Scientist: A lysine on one of the target's helices lies between two of the binder's aspartates while leaning on its hydrophobic side chains. That target is an acyl-coenzyme A thioesterase 13-like protein from Periplaneta americana, and the binder is a nanobody, numbered sequentially along its chain.

The target sequence: MSRNGLKFMESLFKKLVTAKDIDRVLENVKITNVGEGSLQAELLLAPEHQNKRGTLHGGMTATLVDMLSTMALMTHEVGVPGVTVDLHISYLKTATTGETVVIDCNTLKAGKSLAFLDIELKMKETGKLIAKASHTKHIGSV

The starting nanobody: QVQLQESGGGLVQAGGSLRLSCAASGSNFSMYLVGWYRQAPGKQREFVAISYKGLIKYAGSVKGRFTISRDNAKNTVYLQMNSLEPEDTAVYYCNVDDEGDDYWGQGTQVTVSA

A model of the two together, with the target as the first chain:
Amino acid sequence: MSRNGLKFMESLFKKLVTAKDIDRVLENVKITNVGEGSLQAELLLAPEHQNKRGTLHGGMTATLVDMLSTMALMTHEVGVPGVTVDLHISYLKTATTGETVVIDCNTLKAGKSLAFLDIELKMKETGKLIAKASHTKHIGSV
Amino acid sequence: QVQLQESGGGLVQAGGSLRLSCAASGSNFSMYLVGWYRQAPGKQREFVAISYKGLIKYAGSVKGRFTISRDNAKNTVYLQMNSLEPEDTAVYYCNVDDEGDDYWGQGTQVTVSA
Repeated sequence: MSRNGLKFMESLFKKLVTAKDIDRVLENVKITNVGEGSLQAELLLAPEHQNKRGTLHGGMTATLVDMLSTMALMTHEVGVPGVTVDLHISYLKTATTGETVVIDCNTLKAGKSLAFLDIELKMKETGKLIAKASHTKHIGSV
Repeated sequence: QVQLQESGGGLVQAGGSLRLSCAASGSNFSMYLVGWYRQAPGKQREFVAISYKGLIKYAGSVKGRFTISRDNAKNTVYLQMNSLEPEDTAVYYCNVDDEGDDYWGQGTQVTVSA
């Protein structure tokens, strides 16, 4: 039975989002698939995810990218959360309440010191890319 | 099946310190998601701290005062509680999550007097 399987990652995620901090905004995210170094999740957008223009808040996108890609890295054999060195996000298309976003996270490389993560947010119905991100994490000993 | 035994609770004056321990059974301890929760009389059980493979998270009310740590060789998780306040009075429960299944200890009482 896999330690980093879907059931465990869902349980870990739930515990992380029930603390009353910024991660709480992710409480309605559903993890849908877990691989080795990879994780896919979905979020049905609701009013609390919007900016003042009524579209997915850029800060919400950054929070999804940061937390979910870190969880994807933790499914990799090295299995550590690390510390963010660089997070780059291109915001390509807006999304609104009532639409479902798919967040697809993949570990491109996990070396001794650095991990490189790729994240895409897509509209579930159309497959259109909403945002594209790169996340570099330090995973070595300090 | 994981069995948990807390110890280290007691009565302490405000500003004091206590260290709670939780001994866990099982061969996979290093892979456990471990945590501490607490329940004050008449209140719901609340999150205090969790730890998994270097990922550590604290409740805002205890951050900077409490430290979770673990010793995988001894199958033991700790909670160092410093600068204790009367509001920290509660039964403290050890929790382990093994592959998505939660296990709980029986709890240890911490009482902080003014």

Colleague: That lysine is Lys15. All structures and binding effects here are computed, so they may be mistaken.

Scientist: Glu99 in the binder's CDR3 packs against target Arg3 and forms a salt bridge with it. Does Glu99Phe weaken or strengthen the association?

Colleague: It is predicted to weaken it. Phe99 rests on target Gly5, and Asp97 loses its bridge to target Lys15. The ring probably cannot make up for the lost charge pairs.

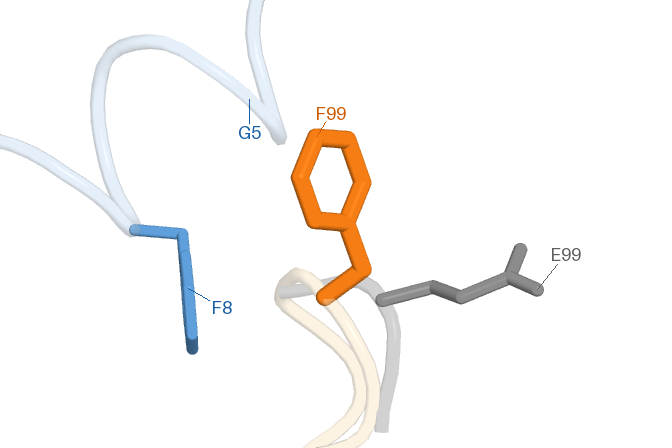
Glu99Phe near target Gly5 and Phe8, with the old side chain gray, the new one orange and target residues blue. The close-ups each come from a single predicted structure, whose polar contacts are dashed; the description keeps to bonds found in a majority of the models.

Scientist: Leu55 in CDR2 sits against target Leu16, Met74 and Pro81. Does Leu55Tyr enhance binding?

Colleague: No, it reduces predicted binding. Tyrosine keeps Leu16 and Pro81 but loses Met74, so a flat ring seems to fit this hydrophobic patch less well.

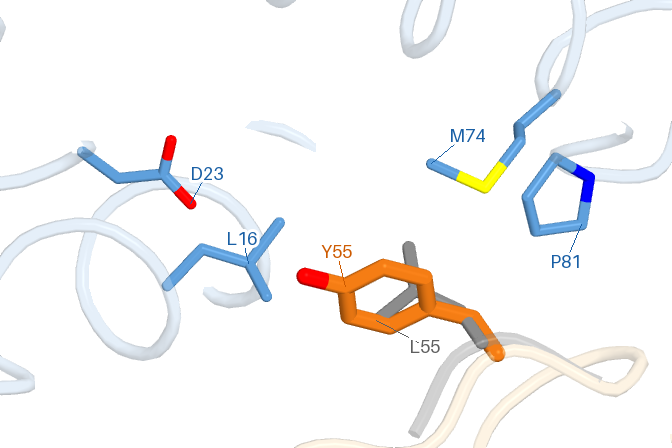
Leu55Tyr with target Leu16, Met74 and Pro81.

Scientist: Tyr52, also in CDR2, hydrogen-bonds to target Asn4 and covers Phe8, Leu12 and Met74. Can Tyr52Asn+Leu55Ile be regarded as beneficial?

Colleague: No, it is predicted to be highly detrimental, with no reliable binding arrangement. Trading a ring for a small polar group plausibly strips away packing, though Ile55 may share the blame.

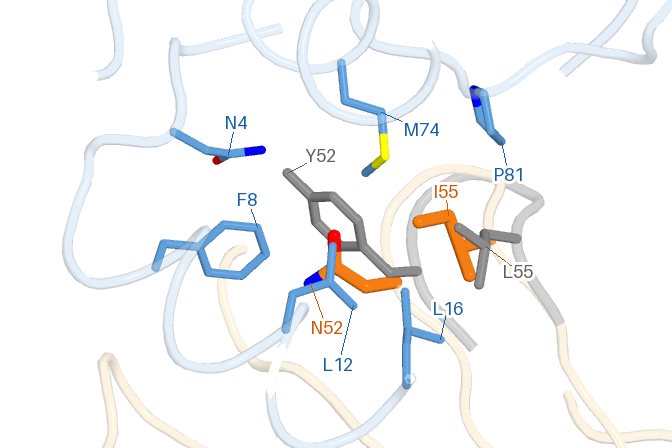
Tyr52Asn+Leu55Ile with target Asn4, Phe8, Leu12 and Met74.

Scientist: Gly54 in CDR2 only grazes target Pro81. What is your best estimate for Gly54Ile?

Colleague: Much weaker binding, by this estimate. Ile54 does pack on Pro81, but neighboring Leu55 loses target Met74. The loop may need glycine's flexibility or small size.

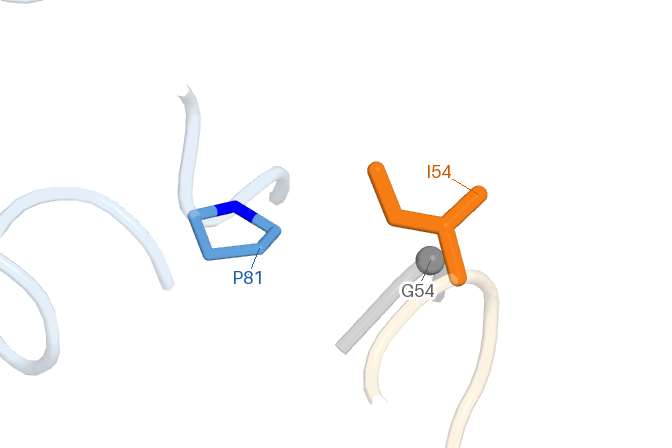
Gly54Ile beside target Pro81.

Scientist: Asp102 in CDR3 pairs with target Lys15, and Tyr52 lies over target Phe8, Leu12 and Met74. Determine whether binding rises after Tyr52Trp+Asp102Tyr.

Colleague: No, it falls in the prediction. Trp52 adds target Met9 but lacks the hydrogen bond to Asn4. Tyr102 hydrogen-bonds to target Ser11 in place of the salt bridge, and binder Leu33 slips off Leu12 and Lys15. This design alone cannot separate the two edits.

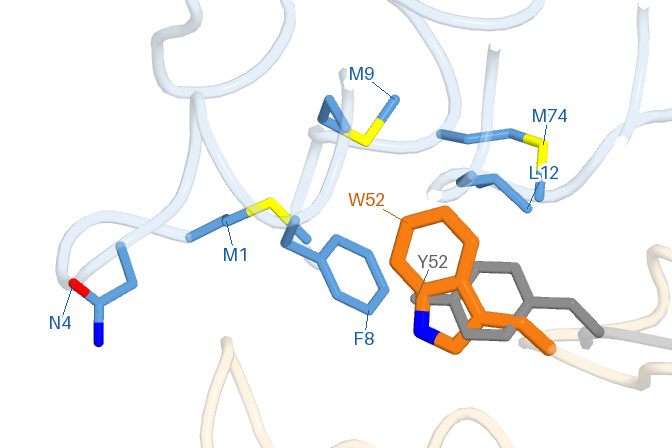
Tyr52Trp with target Phe8, Met9, Leu12 and Met74.

Scientist: Asp97 in CDR3 touches target Phe8, hydrogen-bonds to Ser11 and pairs with Lys15. Does Asp97Lys weaken or strengthen the association?

Colleague: It weakens it severely in the model, which finds no dependable complex. Reversing the charge probably turns attraction to Lys15 into repulsion.

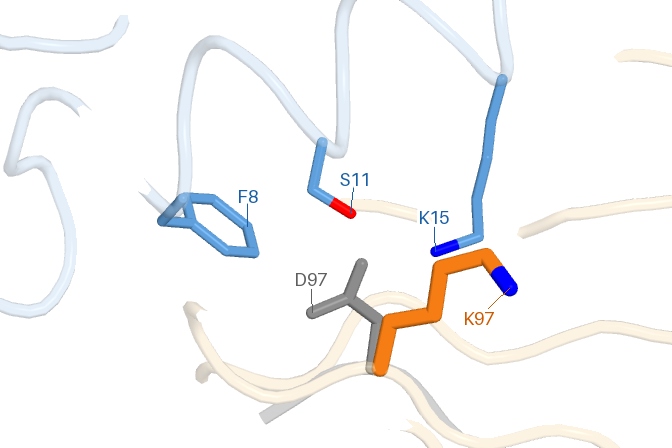
Asp97Lys overlaid on the parent's pose, with target Phe8, Ser11 and Lys15.

Scientist: Lys57 in CDR2 bridges to target Asp21 and Asp23, touches Leu16 and Ala19, and hydrogen-bonds to the Leu16 backbone. Glu99 pairs with target Arg3. Does Lys57Arg+Glu99Ser enhance binding?

Colleague: No, predicted binding drops sharply. Arg57 keeps only the packing on Leu16, and Ser99 merely brushes target Lys7 and Phe8. Losing salt bridges at both ends of the site is the likely cost. Arginine retains the charge here without reproducing the pairing.

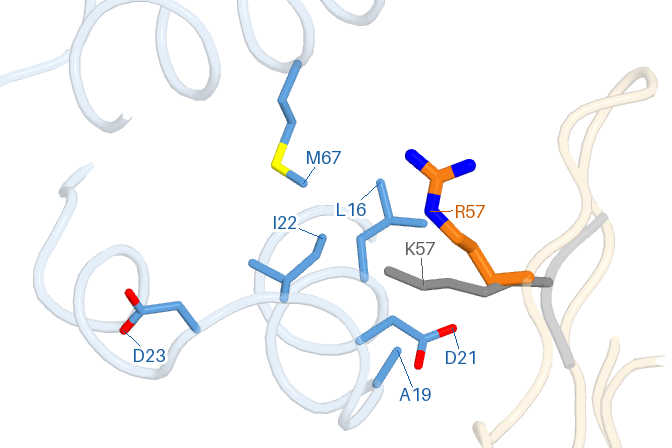
Lys57Arg with target Leu16, Ala19, Asp21 and Asp23.

Scientist: Ile50 in CDR2 rests on target Lys15, and Leu55 on target Leu16, Met74 and Pro81. Is Ile50Asp+Leu55Val beneficial?

Colleague: No, it is predicted to be very detrimental, and no convincing complex emerges. Aspartate might seem a partner for Lys15, but its surroundings are largely hydrophobic, and valine shortens the reach at 55. Either could be responsible.

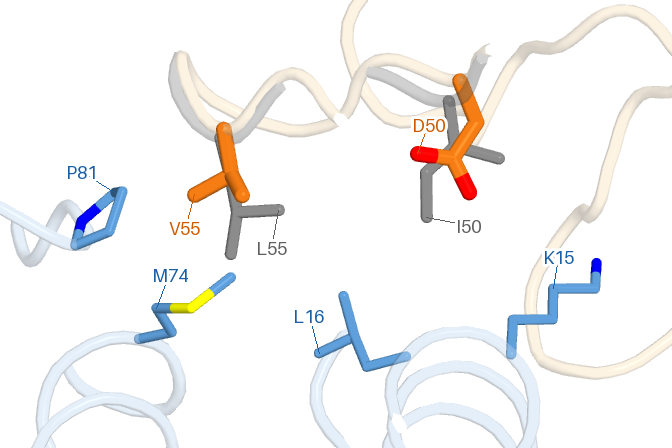
Ile50Asp+Leu55Val with target Lys15, Leu16, Met74 and Pro81.

Scientist: Ile56, next to Leu55 and its hydrophobic patch, has no lasting contact with the target. How would you estimate Leu55Tyr+Ile56Lys?

Colleague: It weakens binding, by this estimate. Tyr55 again misses target Met74, and Lys56 finds no steady partner, so the result resembles Leu55Tyr alone.

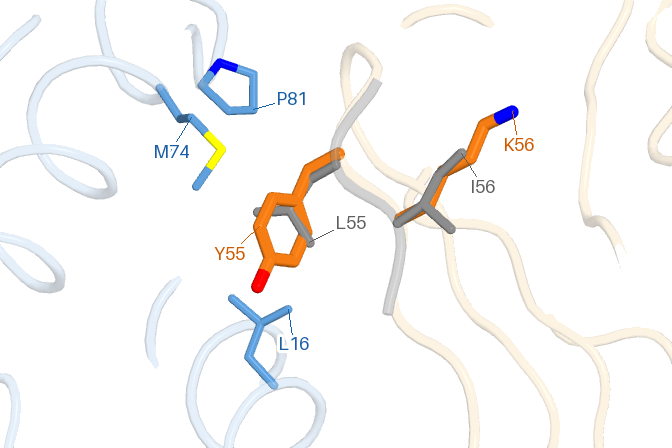
Leu55Tyr+Ile56Lys with target Leu16, Met74 and Pro81.

Scientist: Tyr52 has its hydrogen bond to target Asn4 and its packing on Phe8, Leu12 and Met74. Determine whether binding rises after Tyr52Trp alone.

Colleague: Yes, predicted binding rises, and this becomes the parent sequence. Trp52 packs against all four, and binder Lys53 gains a hydrogen bond to the target's His76 backbone, although CDR2 loosens at target Leu16. The larger ring probably fills this surface better. That points to Asp102Tyr as the liability in the earlier pair.

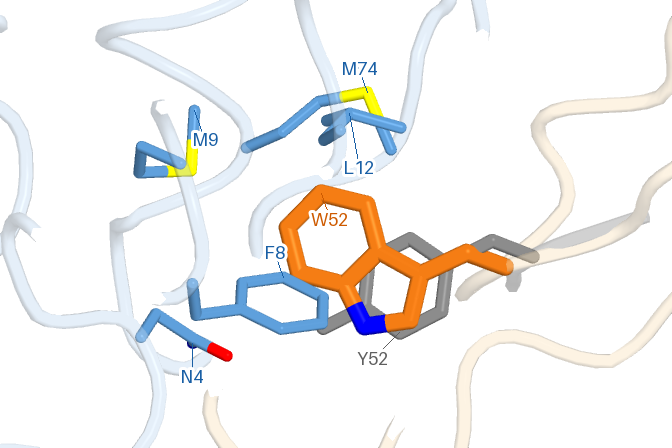
Tyr52Trp with target Asn4, Phe8, Leu12 and Met74.

Scientist: In this parent, Lys53 hydrogen-bonds to the backbone of target Met74, His76 and Gly79. Does Lys53Val weaken or strengthen the association?

Colleague: The prediction is that it weakens it. Valine has no amine to offer those backbone oxygens and hardly reaches the target. Binder Asp98 and Glu99 also lose their bridges to target Arg3, which may add to the cost.

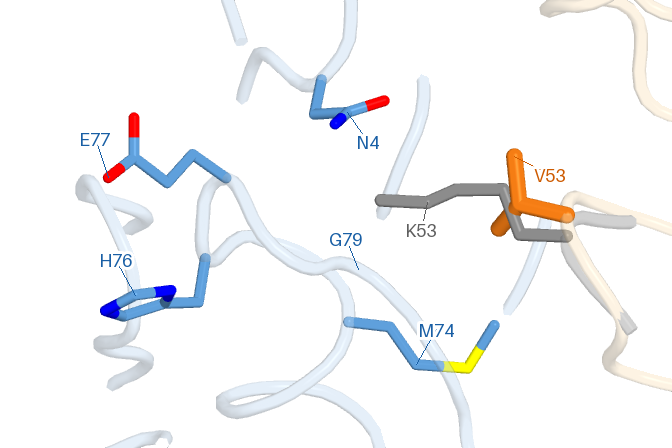
Lys53Val with target Met74, His76 and Gly79.

Scientist: Trp52 now covers target Asn4, Phe8, Leu12 and Met74. Does Trp52Phe enhance binding?

Colleague: No, it reduces modelled binding. Phenylalanine keeps the three hydrophobic partners but loses Asn4. Binder Lys53 lets go of target His76, and CDR1 leaves target Arg3. As the tyrosine comparison suggests, a single ring seems to serve less well than tryptophan's two.

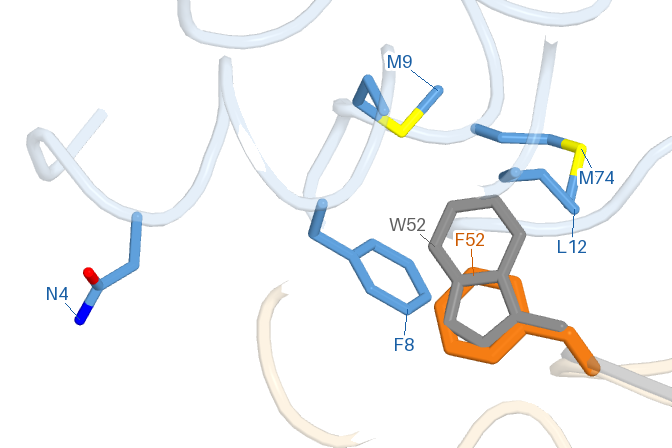
Trp52Phe with target Asn4, Phe8, Leu12 and Met74.

Scientist: Met31 in CDR1 lies against target Arg3, while Ile50 now only skims target Lys15 and Leu16. Can Met31Tyr+Ile50Phe be regarded as beneficial?

Colleague: Yes, it is predicted to be beneficial, and both edits join Trp52 in the parent sequence. Tyr31 keeps Arg3 and adds a backbone hydrogen bond with target Asn4. Phe50 packs on target Leu12, Lys15 and Leu16, though framework Phe47 loses target Ala19. Fuller coverage of the helix probably helps, but neither edit can take sole credit.

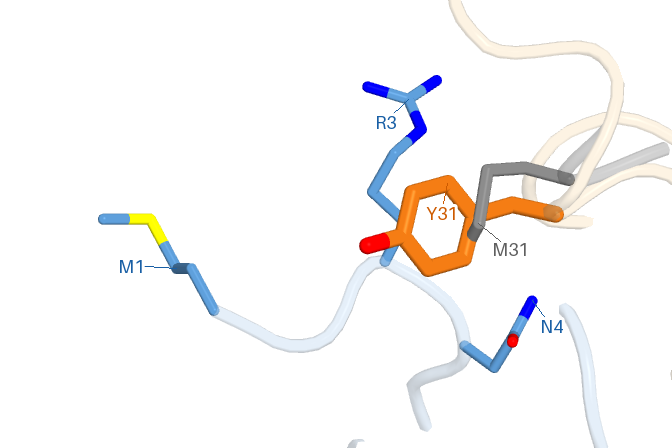
Met31Tyr with target Met1, Arg3 and Asn4.

Scientist: Phe50 has those three helix contacts, and Asp97 engages target Phe8, Ser11 and Lys15. Would you expect Phe50Ile+Asp97Asn to strengthen, weaken or preserve binding?

Colleague: I would expect it to weaken binding. Both new residues make only glancing contact, and a new hydrogen bond from binder Asn95 to Lys15 apparently fails to compensate. Packing and charge go together, so their shares are unclear.

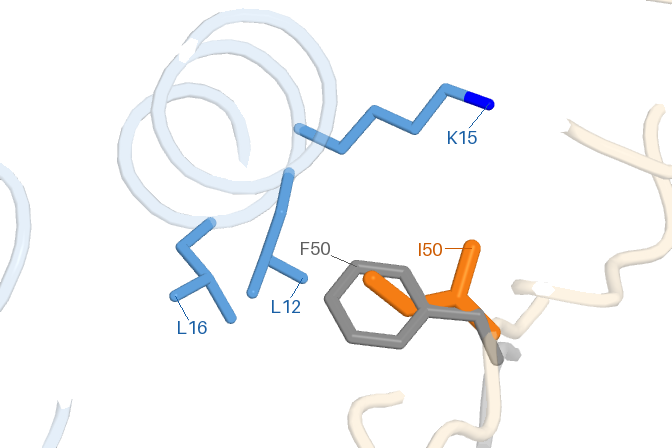
Phe50Ile with target Leu12, Lys15 and Leu16.

Scientist: Tyr31 contacts target Arg3 and Asn4, and Asp97 still pairs with target Lys15. Determine whether binding rises after Tyr31Trp+Asp97Lys.

Colleague: No, it falls steeply in the prediction, leaving no trustworthy complex. Asp97Lys does the same alone in the starting nanobody, so this says little about Trp31.

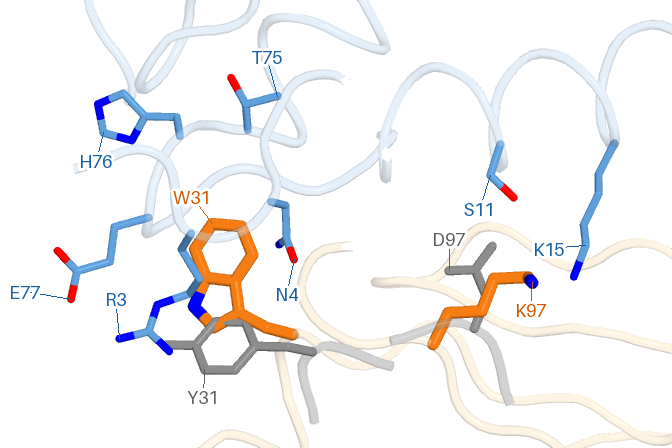
Tyr31Trp+Asp97Lys with target Arg3, Asn4, Ser11 and Lys15.

Scientist: Phe50 spans target Leu12, Lys15 and Leu16. Does Phe50Tyr weaken or strengthen the association?

Colleague: It weakens it, as computed. Tyr50 keeps Lys15 and Leu16 but loses Leu12, while binder Asn28 gains a hydrogen bond to target Ser2. The added hydroxyl probably sits poorly among the leucines and shifts the ring.

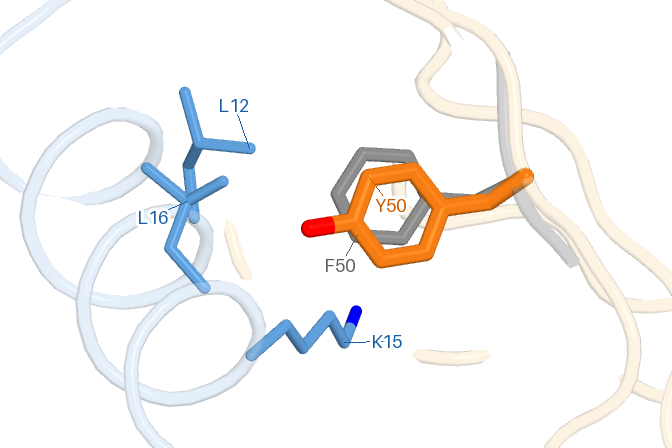
Phe50Tyr with target Leu12, Lys15 and Leu16.

Scientist: Asn28 in CDR1 touches target Arg3, and Gly100 in CDR3 passes lightly by target Lys7, Phe8 and Ser11. Does Asn28Asp+Gly100Ile enhance binding?

Colleague: No, predicted binding is greatly reduced, with no well-defined placement of the binder. Isoleucine might crowd the helix or distort CDR3, but there are no dependable contacts to show which edit is responsible.

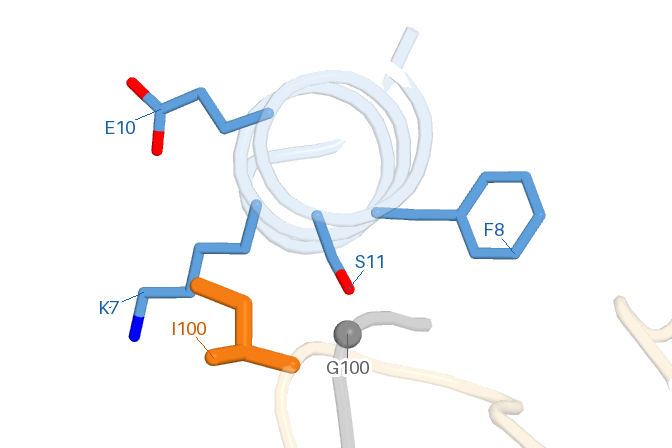
Gly100Ile with target Lys7, Phe8 and Ser11.

Scientist: Asn95 in CDR3 just reaches target Lys15, beside Asp97 and its salt bridge. Is Asn95Pro+Asp97Tyr beneficial?

Colleague: No, the model finds it strongly detrimental, and the binder docks differently. Pro95 meets target Pro81, and Tyr97 hydrogen-bonds to target Asp66, Thr84 and Lys137. These contacts replace the original arrangement, which is probably undone by the lost charge, proline's backbone constraint, or both.

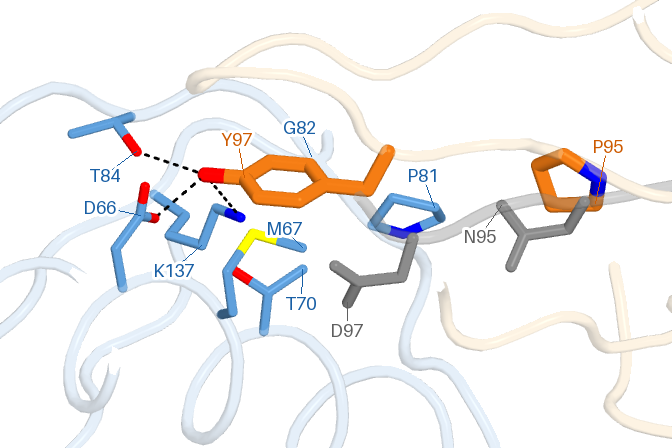
Asn95Pro+Asp97Tyr with target Asp66, Pro81, Thr84 and Lys137.

Scientist: Which design comes out best overall?

Colleague: The one carrying Met31Tyr+Ile50Phe+Tyr52Trp. It is predicted to bind far better than the starting nanobody, with a confidently modelled interface.

Its sequence: QVQLQESGGGLVQAGGSLRLSCAASGSNFSYYLVGWYRQAPGKQREFVAFSWKGLIKYAGSVKGRFTISRDNAKNTVYLQMNSLEPEDTAVYYCNVDDEGDDYWGQGTQVTVSA

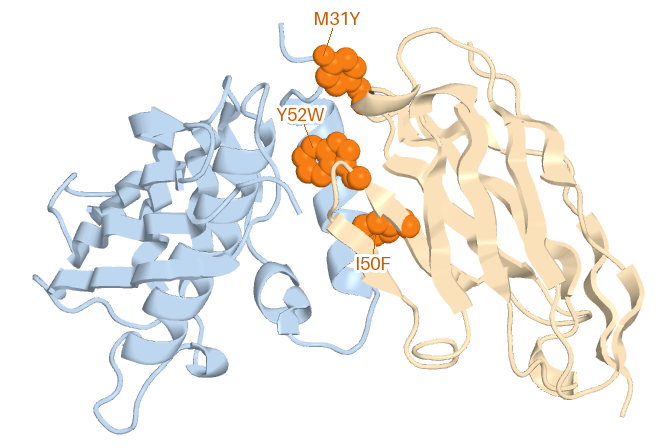
The final complex, with the target pale blue, the binder pale orange and side chains that differ from the start as orange spheres.

Scientist: So what does this target want from a binder?

Colleague: The predictions favor a hydrophobic center ringed by matched charges. Binder Trp52 and Phe50, helped by Leu33, cover the target's Phe8, Leu12 and Leu16 and the stem of Lys15. Leu55 reaches target Met74, and Tyr31 lies against target Arg3, though its own benefit is not isolated.

Around that center, the predictions favor an acidic CDR3, with Asp97 and Asp102 facing target Lys15, Asp98 and Glu99 facing Arg3, and Asp101 facing Lys7. In CDR2 they favor lysine at 53 for the target backbone around His76, and at 57 for target Asp21 and Asp23.

They disfavor a positive charge at 97, giving up salt bridges for aromatic rings, anything smaller than tryptophan among the residues tried at 52, and tyrosine at 50 or 55. Bulk in place of glycine also fares badly, clearly at 54 and possibly at 100.